Student: How does a small helical binder grip a site where greasy methionine, leucine and isoleucine side chains lie among charged and polar ones? The target is a GCN5-related N-acetyltransferase from Allomuricauda.

Target sequence: MTRKVYEQFKDFEILAPQTDDSMAIASLHAQSWQENYRGVFSDRFLNHALIDDRLKIWTKRVNAPSSNQYILLAKQGNVLAGFLCAYMNDHPVYGTLLDNLHVATKYKGLGLGRHLMTMLARKIDNGENYNGMYLWVLEQNQEAIQFYERLGGSLVETVEGNDIGDRPFLKRRYHWKQLDALSGNQIKT

Starting binder: MLSEAERRRLELLRRILKRRGVSMRAEGRTLYLYANSKKVDPRRYISFILNFVFVQFEADPTVVFVD

Backbone model:
């Protein structure tokens, strides 16, 4: 047995990352930006610089994780179908940061994103100093905003960011004070 | 026949793999991978390669490891 499978969800194995996964994670993250952020960041950045930028970041995150870092992968065979990256108890008011949740376009509509969030919600509920969960979503990403709102996220604020990409952008903070809808009996596939 | 976008994506893939000691030759949608030394195992990059090309390609690529 060479790697731990946390659980099976449909045809996907849910796994912790290994060193060999960092490049696939970077590729999926870059693809999500290329699909969703045209017009937010320059075409030069999205088409050429982005993949190298993401390769550097995910190599570091996978190889030298912070003590509160939590990453889940969903794989079907050799294909990375989705991933989640969170930082437990990141904020004293808003709790755990869900920093990344991405599902490859070919695997959308199967409930994988919701399932990964449910696993994170259960992880948070089993921890200390519970204050729920929050995330940032770019204002232009209306598909993601609708998804988070359907899952019960509450808009807290909209601010300007400049910490990713090559241009300033507007981002929304969404918060779940209570996680029972995500971790409980309200799940659809 | 590969589109211009597909050709550019394969060229970028080739450059990324080369920095990691893997040479790639493409014939259409079949990708042949060569280790540049015995210290490199190209099979470790299969998940990356598959995810990297799925965005741009209509048909799944075939990946061949050349010993």
């Amino acid at each position: 047995m060479t790697r731990k499978v946390y659980e099976q969800f449909k045809d996907f194995e849910i796994l912790a990352p290994q060193t060999d996964d960092s490049m696939a994670i970077a590729s999926l993250h870059a693809q999500s930006w290329q699909e969703n952020y045209r017009g937010v960041f320059s075409d030069r950045f999205l088409n050429h610089a982005l993949i190298d930028d993401r390769l550097k970041i995910w190599t570091k995150r996978v190889n030298a994780p912070s003590s509160n870092q939590y990453i889940l992968l969903a794989k079907q065979g050799n294909v990375l179908a989705g991933f989640l990256c969170a930082y437990m108890n990141d904020h004293p008011v808003y709790g755990t940061l869900l920093d990344n949740l991405h599902v490859a376009t070919k695997y959308k509509g199967l409930g994988l994103g919701r399932h990964l969030m449910t696993m994170l919600a259960r992880k948070i509920d089993n921890g200390e100093n519970y204050n729920g969960m929050y995330l940032w979503v770019l204002e232009q990403n209306q598909e993601a905003i609708q998804f988070y709102e359907r899952l019960g996220g509450s808009l807290v604020e909209t601010v300007e960011g400049n910490d990713i990409g090559d241009r300033p952008f507007l981002k929304r903070r969404y918060h779940w004070k209570q996680l029972d809808a995500l971790s409980g009996n309200q799940i659809k596939t | 026949m590969l589109s211009e976008a597909e050709r550019r994506r394969l060229e970028l893939l080739r450059r990324i793999l080369k920095r990691r000691g893997v040479s790639m030759r493409a014939e259409g949608r079949t990708l042949y991978l060569y280790a540049n030394s015995k210290k490199v195992d190209p099979r470790r990059y299969i998940s990356f390669i598959l995810n990297f090309v799925f965005v741009q390609f209509e048909a799944d690529p075939t990946v061949v490891f050349v010993d």

Tutor: It has to cover the nonpolar patches while offering partners to the polar groups. Every structure and outcome we discuss is computed, not measured.

Student: With the starting binder as the template, what comes of tyrosine in place of Arg9, alanine in place of Leu50 and leucine in place of Phe54?

Tutor: That ranks lower. In the template, Arg9 grazes the target's Gln31 and Gln34, Leu50 rests on Asn78 and Val79, and Phe54 on Val79 and Lys106. The variant has no reliable pose, so its contacts cannot identify a culprit.

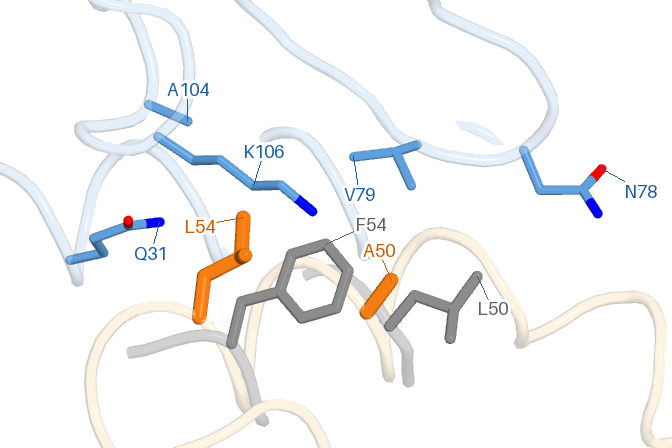
Leucine in place of Phe54 and alanine in place of Leu50 near target Asn78, Val79 and Lys106, with old side chains gray, new ones orange and target residues blue. Each close-up shows one of several predicted models, with close polar atoms joined by dashes; only those that persist from model to model count as bonds in the text.

Student: And tyrosine in place of Arg9 with phenylalanine in place of Gln56?

Tutor: Predicted binding is greatly reduced. Arg9 is peripheral, Gln56 has no steady contact, and the new rings cannot be placed reliably, so contacts leave the drop unexplained.

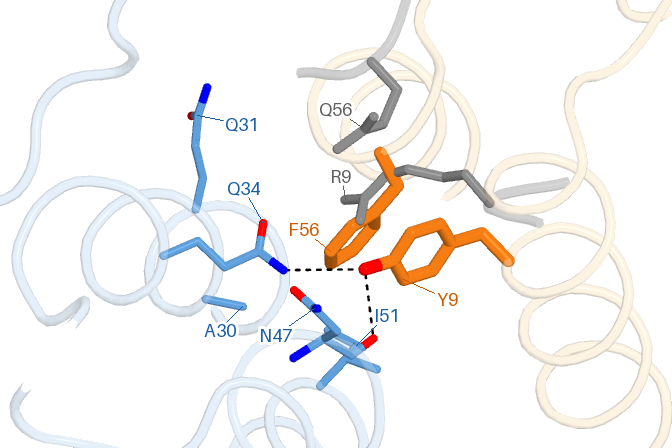
Tyrosine in place of Arg9 and phenylalanine in place of Gln56, with target Gln31, Gln34 and Asn47.

Student: What about glutamine in place of Leu12, aspartate in place of Arg20 and tryptophan in place of Phe48?

Tutor: The variant ranks far lower. Leu12 brushes the target's Asn47 and Ile51, Arg20 lies against Met23, and Phe48 covers Met23 and Ser27. No dependable pose emerges, but a shorter acid and a bulkier ring could both disturb the packing around Met23.

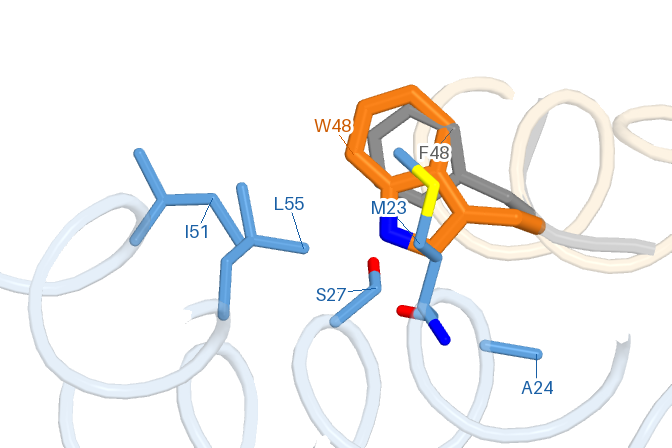
Tryptophan in place of Phe48, overlaid on the template's pose, with target Met23, Ala24 and Ser27.

Student: Suppose we put aspartate in place of Arg44, leucine in place of Ile46 and arginine in place of Asp60?

Tutor: The binder is predicted to bind more weakly. Arg44 forms a salt bridge with the target's Asp20, Asp60 forms one with Lys106, and Ile46 touches Asn78. The new pose is uncertain, but both charge reversals would set like charges together, a plausible cause.

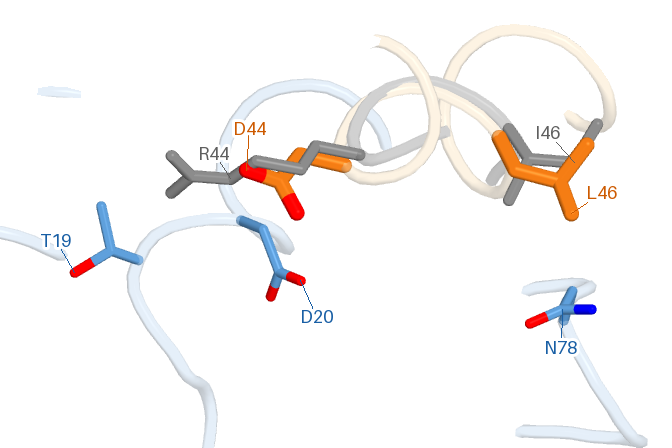
Aspartate in place of Arg44 and leucine in place of Ile46, with target Asp20 and Asn78.

Student: How about valine in place of Ile46, alanine in place of Leu50 and threonine in place of Asn51?

Tutor: Predicted binding is improved, and this becomes the template. Val46 and Ala50 still touch the target's Asn78, though Ala50 no longer reaches Val79. Thr51 keeps the hydrogen bond to Leu80's backbone and the packing on Leu80, loses a backbone hydrogen bond to Gln31, and adds contact with Ala24. Elsewhere, binder Arg15 gains a salt bridge to Asp52, while Phe52 loses its hold on Ser27 and Ile51. Smaller side chains may seat the second helix better, but no single edit can take the credit.

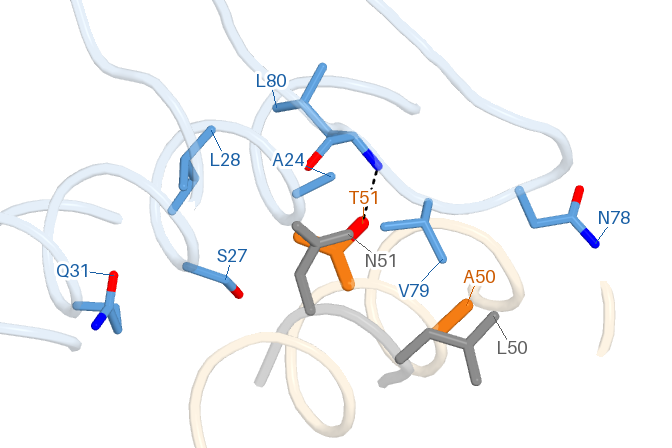
Threonine in place of Asn51 and alanine in place of Leu50, with target Ala24, Asn78, Val79 and Leu80.

Student: What happens with glutamine in place of Phe48 and phenylalanine in place of Thr51?

Tutor: The pair is predicted to be severely damaging, and yields no trustworthy pose. Glutamine would remove the ring over the target's Met23 and Ser27. Phenylalanine lacks threonine's hydroxyl and may be too large for the space by Ala24 and Leu80.

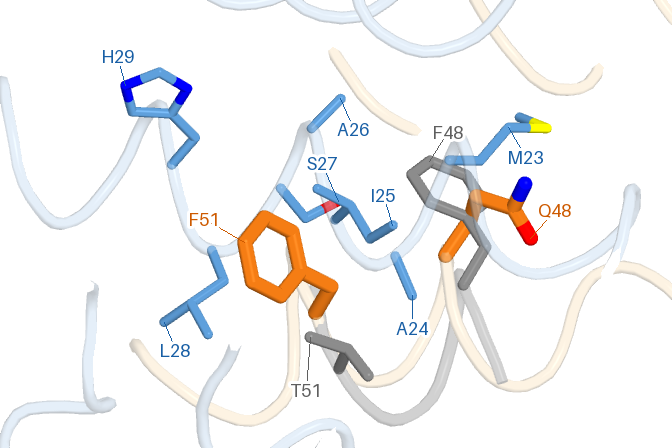
Phenylalanine in place of Thr51 and glutamine in place of Phe48, overlaid on the template's pose, with target Met23, Ala24 and Ser27.

Student: And alanine in place of Arg20, lysine in place of Arg44 and histidine in place of Phe48?

Tutor: These are predicted to diminish binding sharply. Arg20 and Phe48 both lean on the target's Met23, and smaller replacements might uncover it. Lysine retains the charge that pairs with Asp20, but without a credible pose we cannot tell whether the bridge survives.

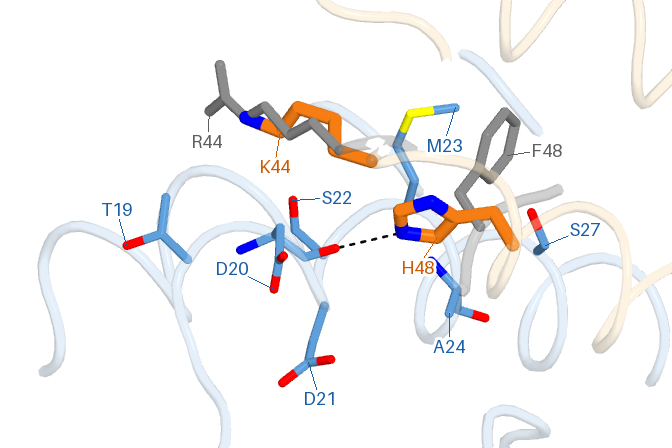
Histidine in place of Phe48 and lysine in place of Arg44, with target Asp20, Met23 and Ser27.

Student: What of arginine in place of Val46 with tryptophan in place of Phe48?

Tutor: It ranks much lower, with its placement unresolved. A long, charged chain replaces the compact contact with the target's Asn78, and a larger ring must fit by Met23 and Ser27. Either could be responsible.

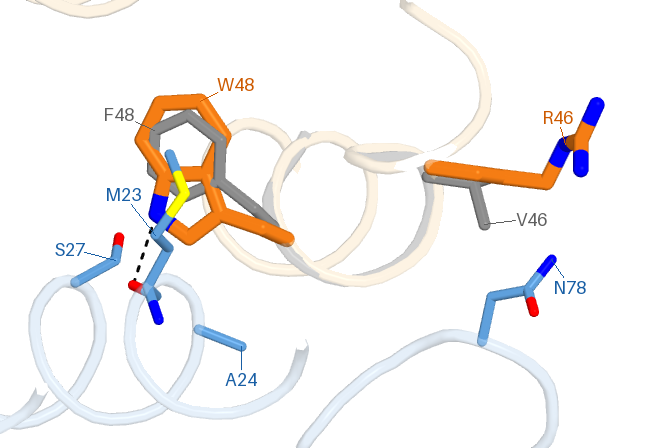
Tryptophan in place of Phe48 and arginine in place of Val46, with target Met23, Ser27 and Asn78.

Student: How do asparagine in place of Tyr45 and tyrosine in place of Phe52 fare?

Tutor: Predicted binding is reduced. Tyr45 packs against the target's Met23, which Asn45 hardly reaches. Tyr52 meets Ser27 more fully than Phe52 does, but that apparently cannot make up for less cover on the methionine.

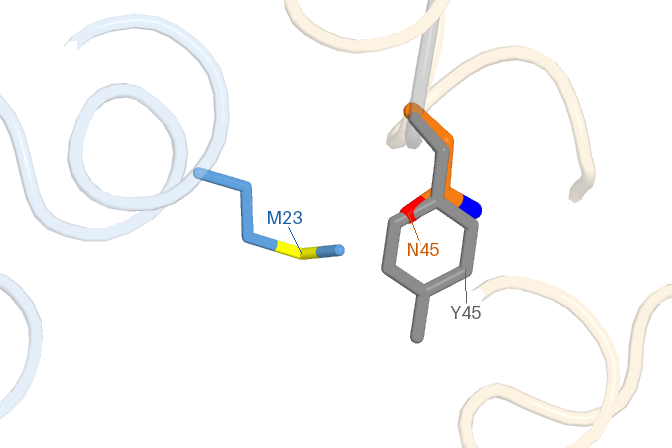
Asparagine in place of Tyr45, with target Met23.

Student: Consider glutamine in place of Val46, asparagine in place of Phe52 and tyrosine in place of Phe54.

Tutor: That variant is predicted to bind far more weakly. Val46 touches the target's Asn78 and Phe52 skims Ser27. Phe54 nestles against Val79, Lys106 and Tyr107, with a backbone hydrogen bond to Lys106. All three edits add polarity, which may be costly to bury, though there is no firm pose to check.

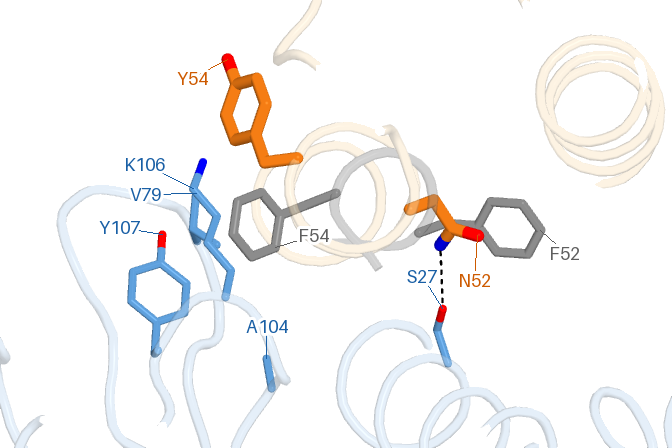
Tyrosine in place of Phe54 and asparagine in place of Phe52, with target Ser27, Val79, Lys106 and Tyr107.

Student: And isoleucine in place of Phe48 with threonine in place of Ala50?

Tutor: Predicted binding is heavily reduced, with no convincing pose. Isoleucine is nonpolar but cannot offer the target's Met23 and Ser27 a flat ring, and threonine adds a branch beside Asn78. Larger, smaller and more polar replacements for Phe48 all accompany steep drops, suggesting a close fit, although each comes with other edits.

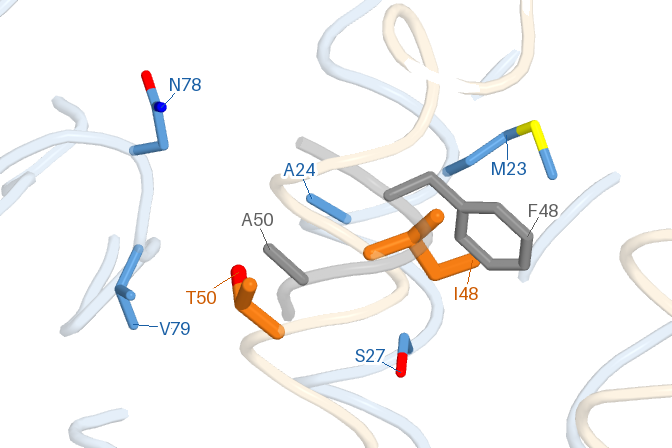
Isoleucine in place of Phe48 and threonine in place of Ala50, with target Met23, Ser27 and Asn78.

Student: What do glutamate in place of Arg8 and alanine in place of Pro61 do?

Tutor: Together they are predicted to be advantageous, and both enter the template. Neither position touches the target steadily before or after, so contacts do not explain the gain.

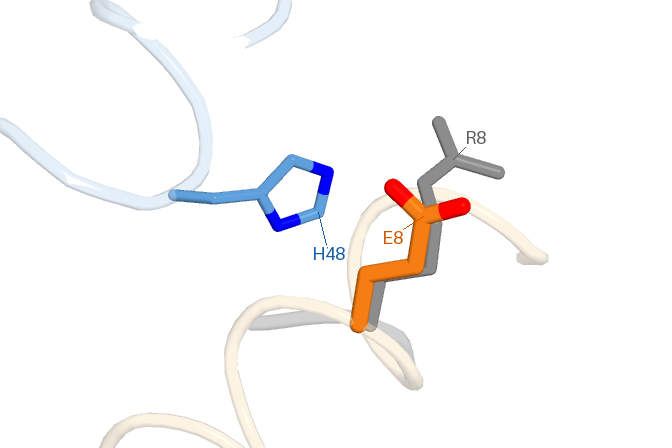
Glutamate in place of Arg8, with target His48.

Student: What about glycine in place of Glu6 and leucine in place of Phe54?

Tutor: The design ranks higher and becomes the template. Position 6 makes no lasting contact either way. Leu54 stays against the target's Lys106 and Tyr107, but gives up Val79 and the backbone hydrogen bond, so the improvement has no obvious source. Both Leu54 and Ala50 appear in the lower-ranking first trial, which shows why a group's outcome cannot be assigned to each member.

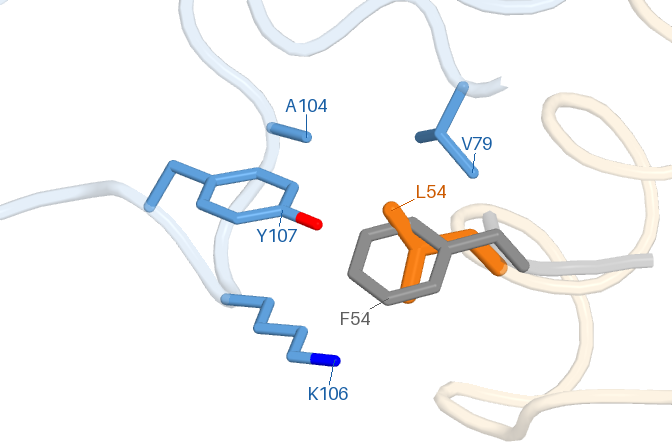
Leucine in place of Phe54, with target Val79, Lys106 and Tyr107.

Student: And tyrosine in place of Arg9 with isoleucine in place of Phe65?

Tutor: They are predicted to diminish binding. Arg9 has no steady contact in this template, and Tyr9 only brushes the target's Gln34, Arg38 and Asn47. Position 65, on a binder strand, has no stable contact with either residue. Every trial containing Tyr9 ranks lower, but none isolates it.

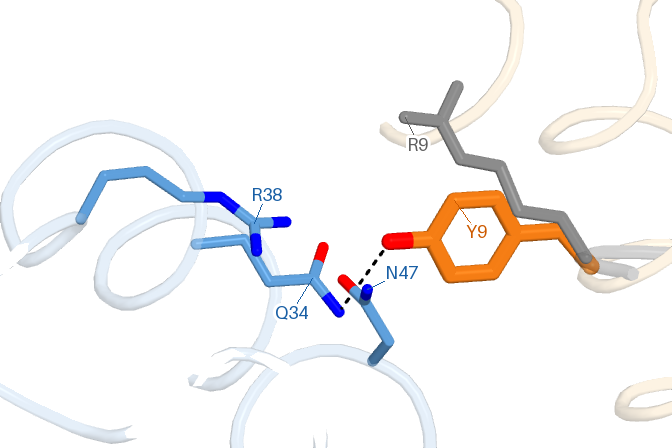
Tyrosine in place of Arg9, with target Gln34, Arg38 and Asn47.

Student: How about tryptophan in place of Phe52 and glutamine in place of Glu58?

Tutor: Predicted binding is essentially unchanged, so the template stays. Phe52 skims the target's Ser27, whereas Trp52 packs against Ile51. Glu58 grazes Thr105, and Gln58 grazes Lys106 too. There seems to be room for the larger ring, without a net benefit from the pair.

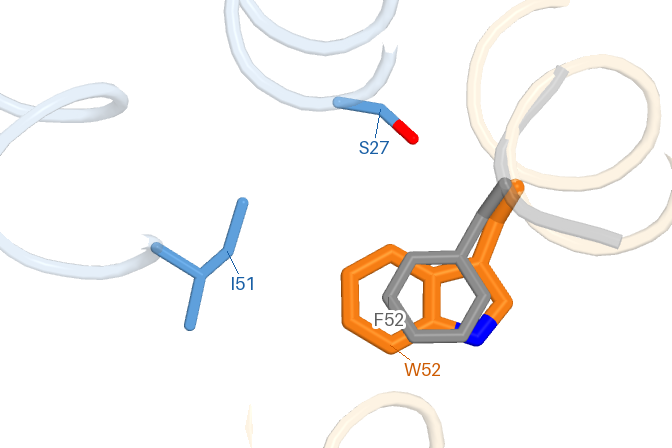
Tryptophan in place of Phe52, with target Ser27 and Ile51.

Student: Which design is best overall?

Tutor: The current template, carrying Gly6, Glu8, Val46, Ala50, Thr51, Leu54 and Ala61. It ranks far higher than the start, and its interface is predicted with confidence.

Final binder: MLSEAGRERLELLRRILKRRGVSMRAEGRTLYLYANSKKVDPRRYVSFIATFVLVQFEADATVVFVD

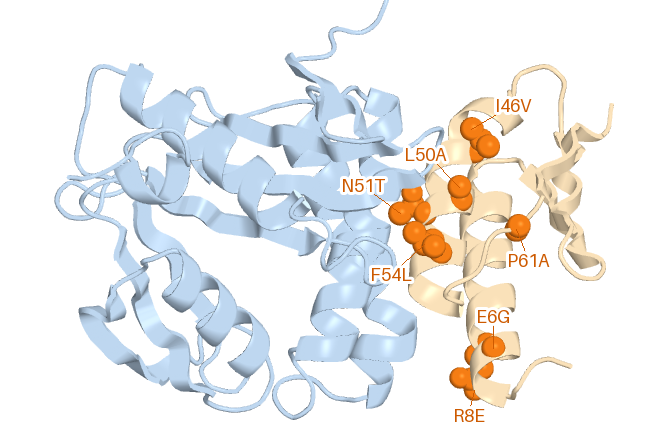
The final complex, with the target pale blue, the binder pale orange and side chains that differ from the start as orange spheres.

Student: So what does this target want from a binder?

Tutor: The predictions favor covering the target's Met23 with binder Phe48, Tyr45 and Arg20, and its Ile51 and Leu55 with aliphatic side chains, Leu12 meeting the former and Ile16 both. They favor compact Val46 and Ala50 beside target Asn78, and leucine at 54 against Lys106 and Tyr107. Small hydroxyl-bearing residues suit the target's strand region: binder Ser47 hydrogen-bonds to Lys75 and Asn78's backbone, and Thr51 to Leu80's backbone. Binder Val55 rests on target Gln31, and Gln56 hydrogen-bonds to Gln34. Opposite charges complete the interface, with binder Arg19, Arg44 and Asp60 facing target Asp52, Asp20 and Lys106, respectively.

Allowing for the grouped edits, the predictions argue against replacing Phe48, shortening the side chains around target Met23, reversing the charges at binder positions 44 and 60, putting long polar chains at 46 or a ring at 51, and introducing tyrosine at 9.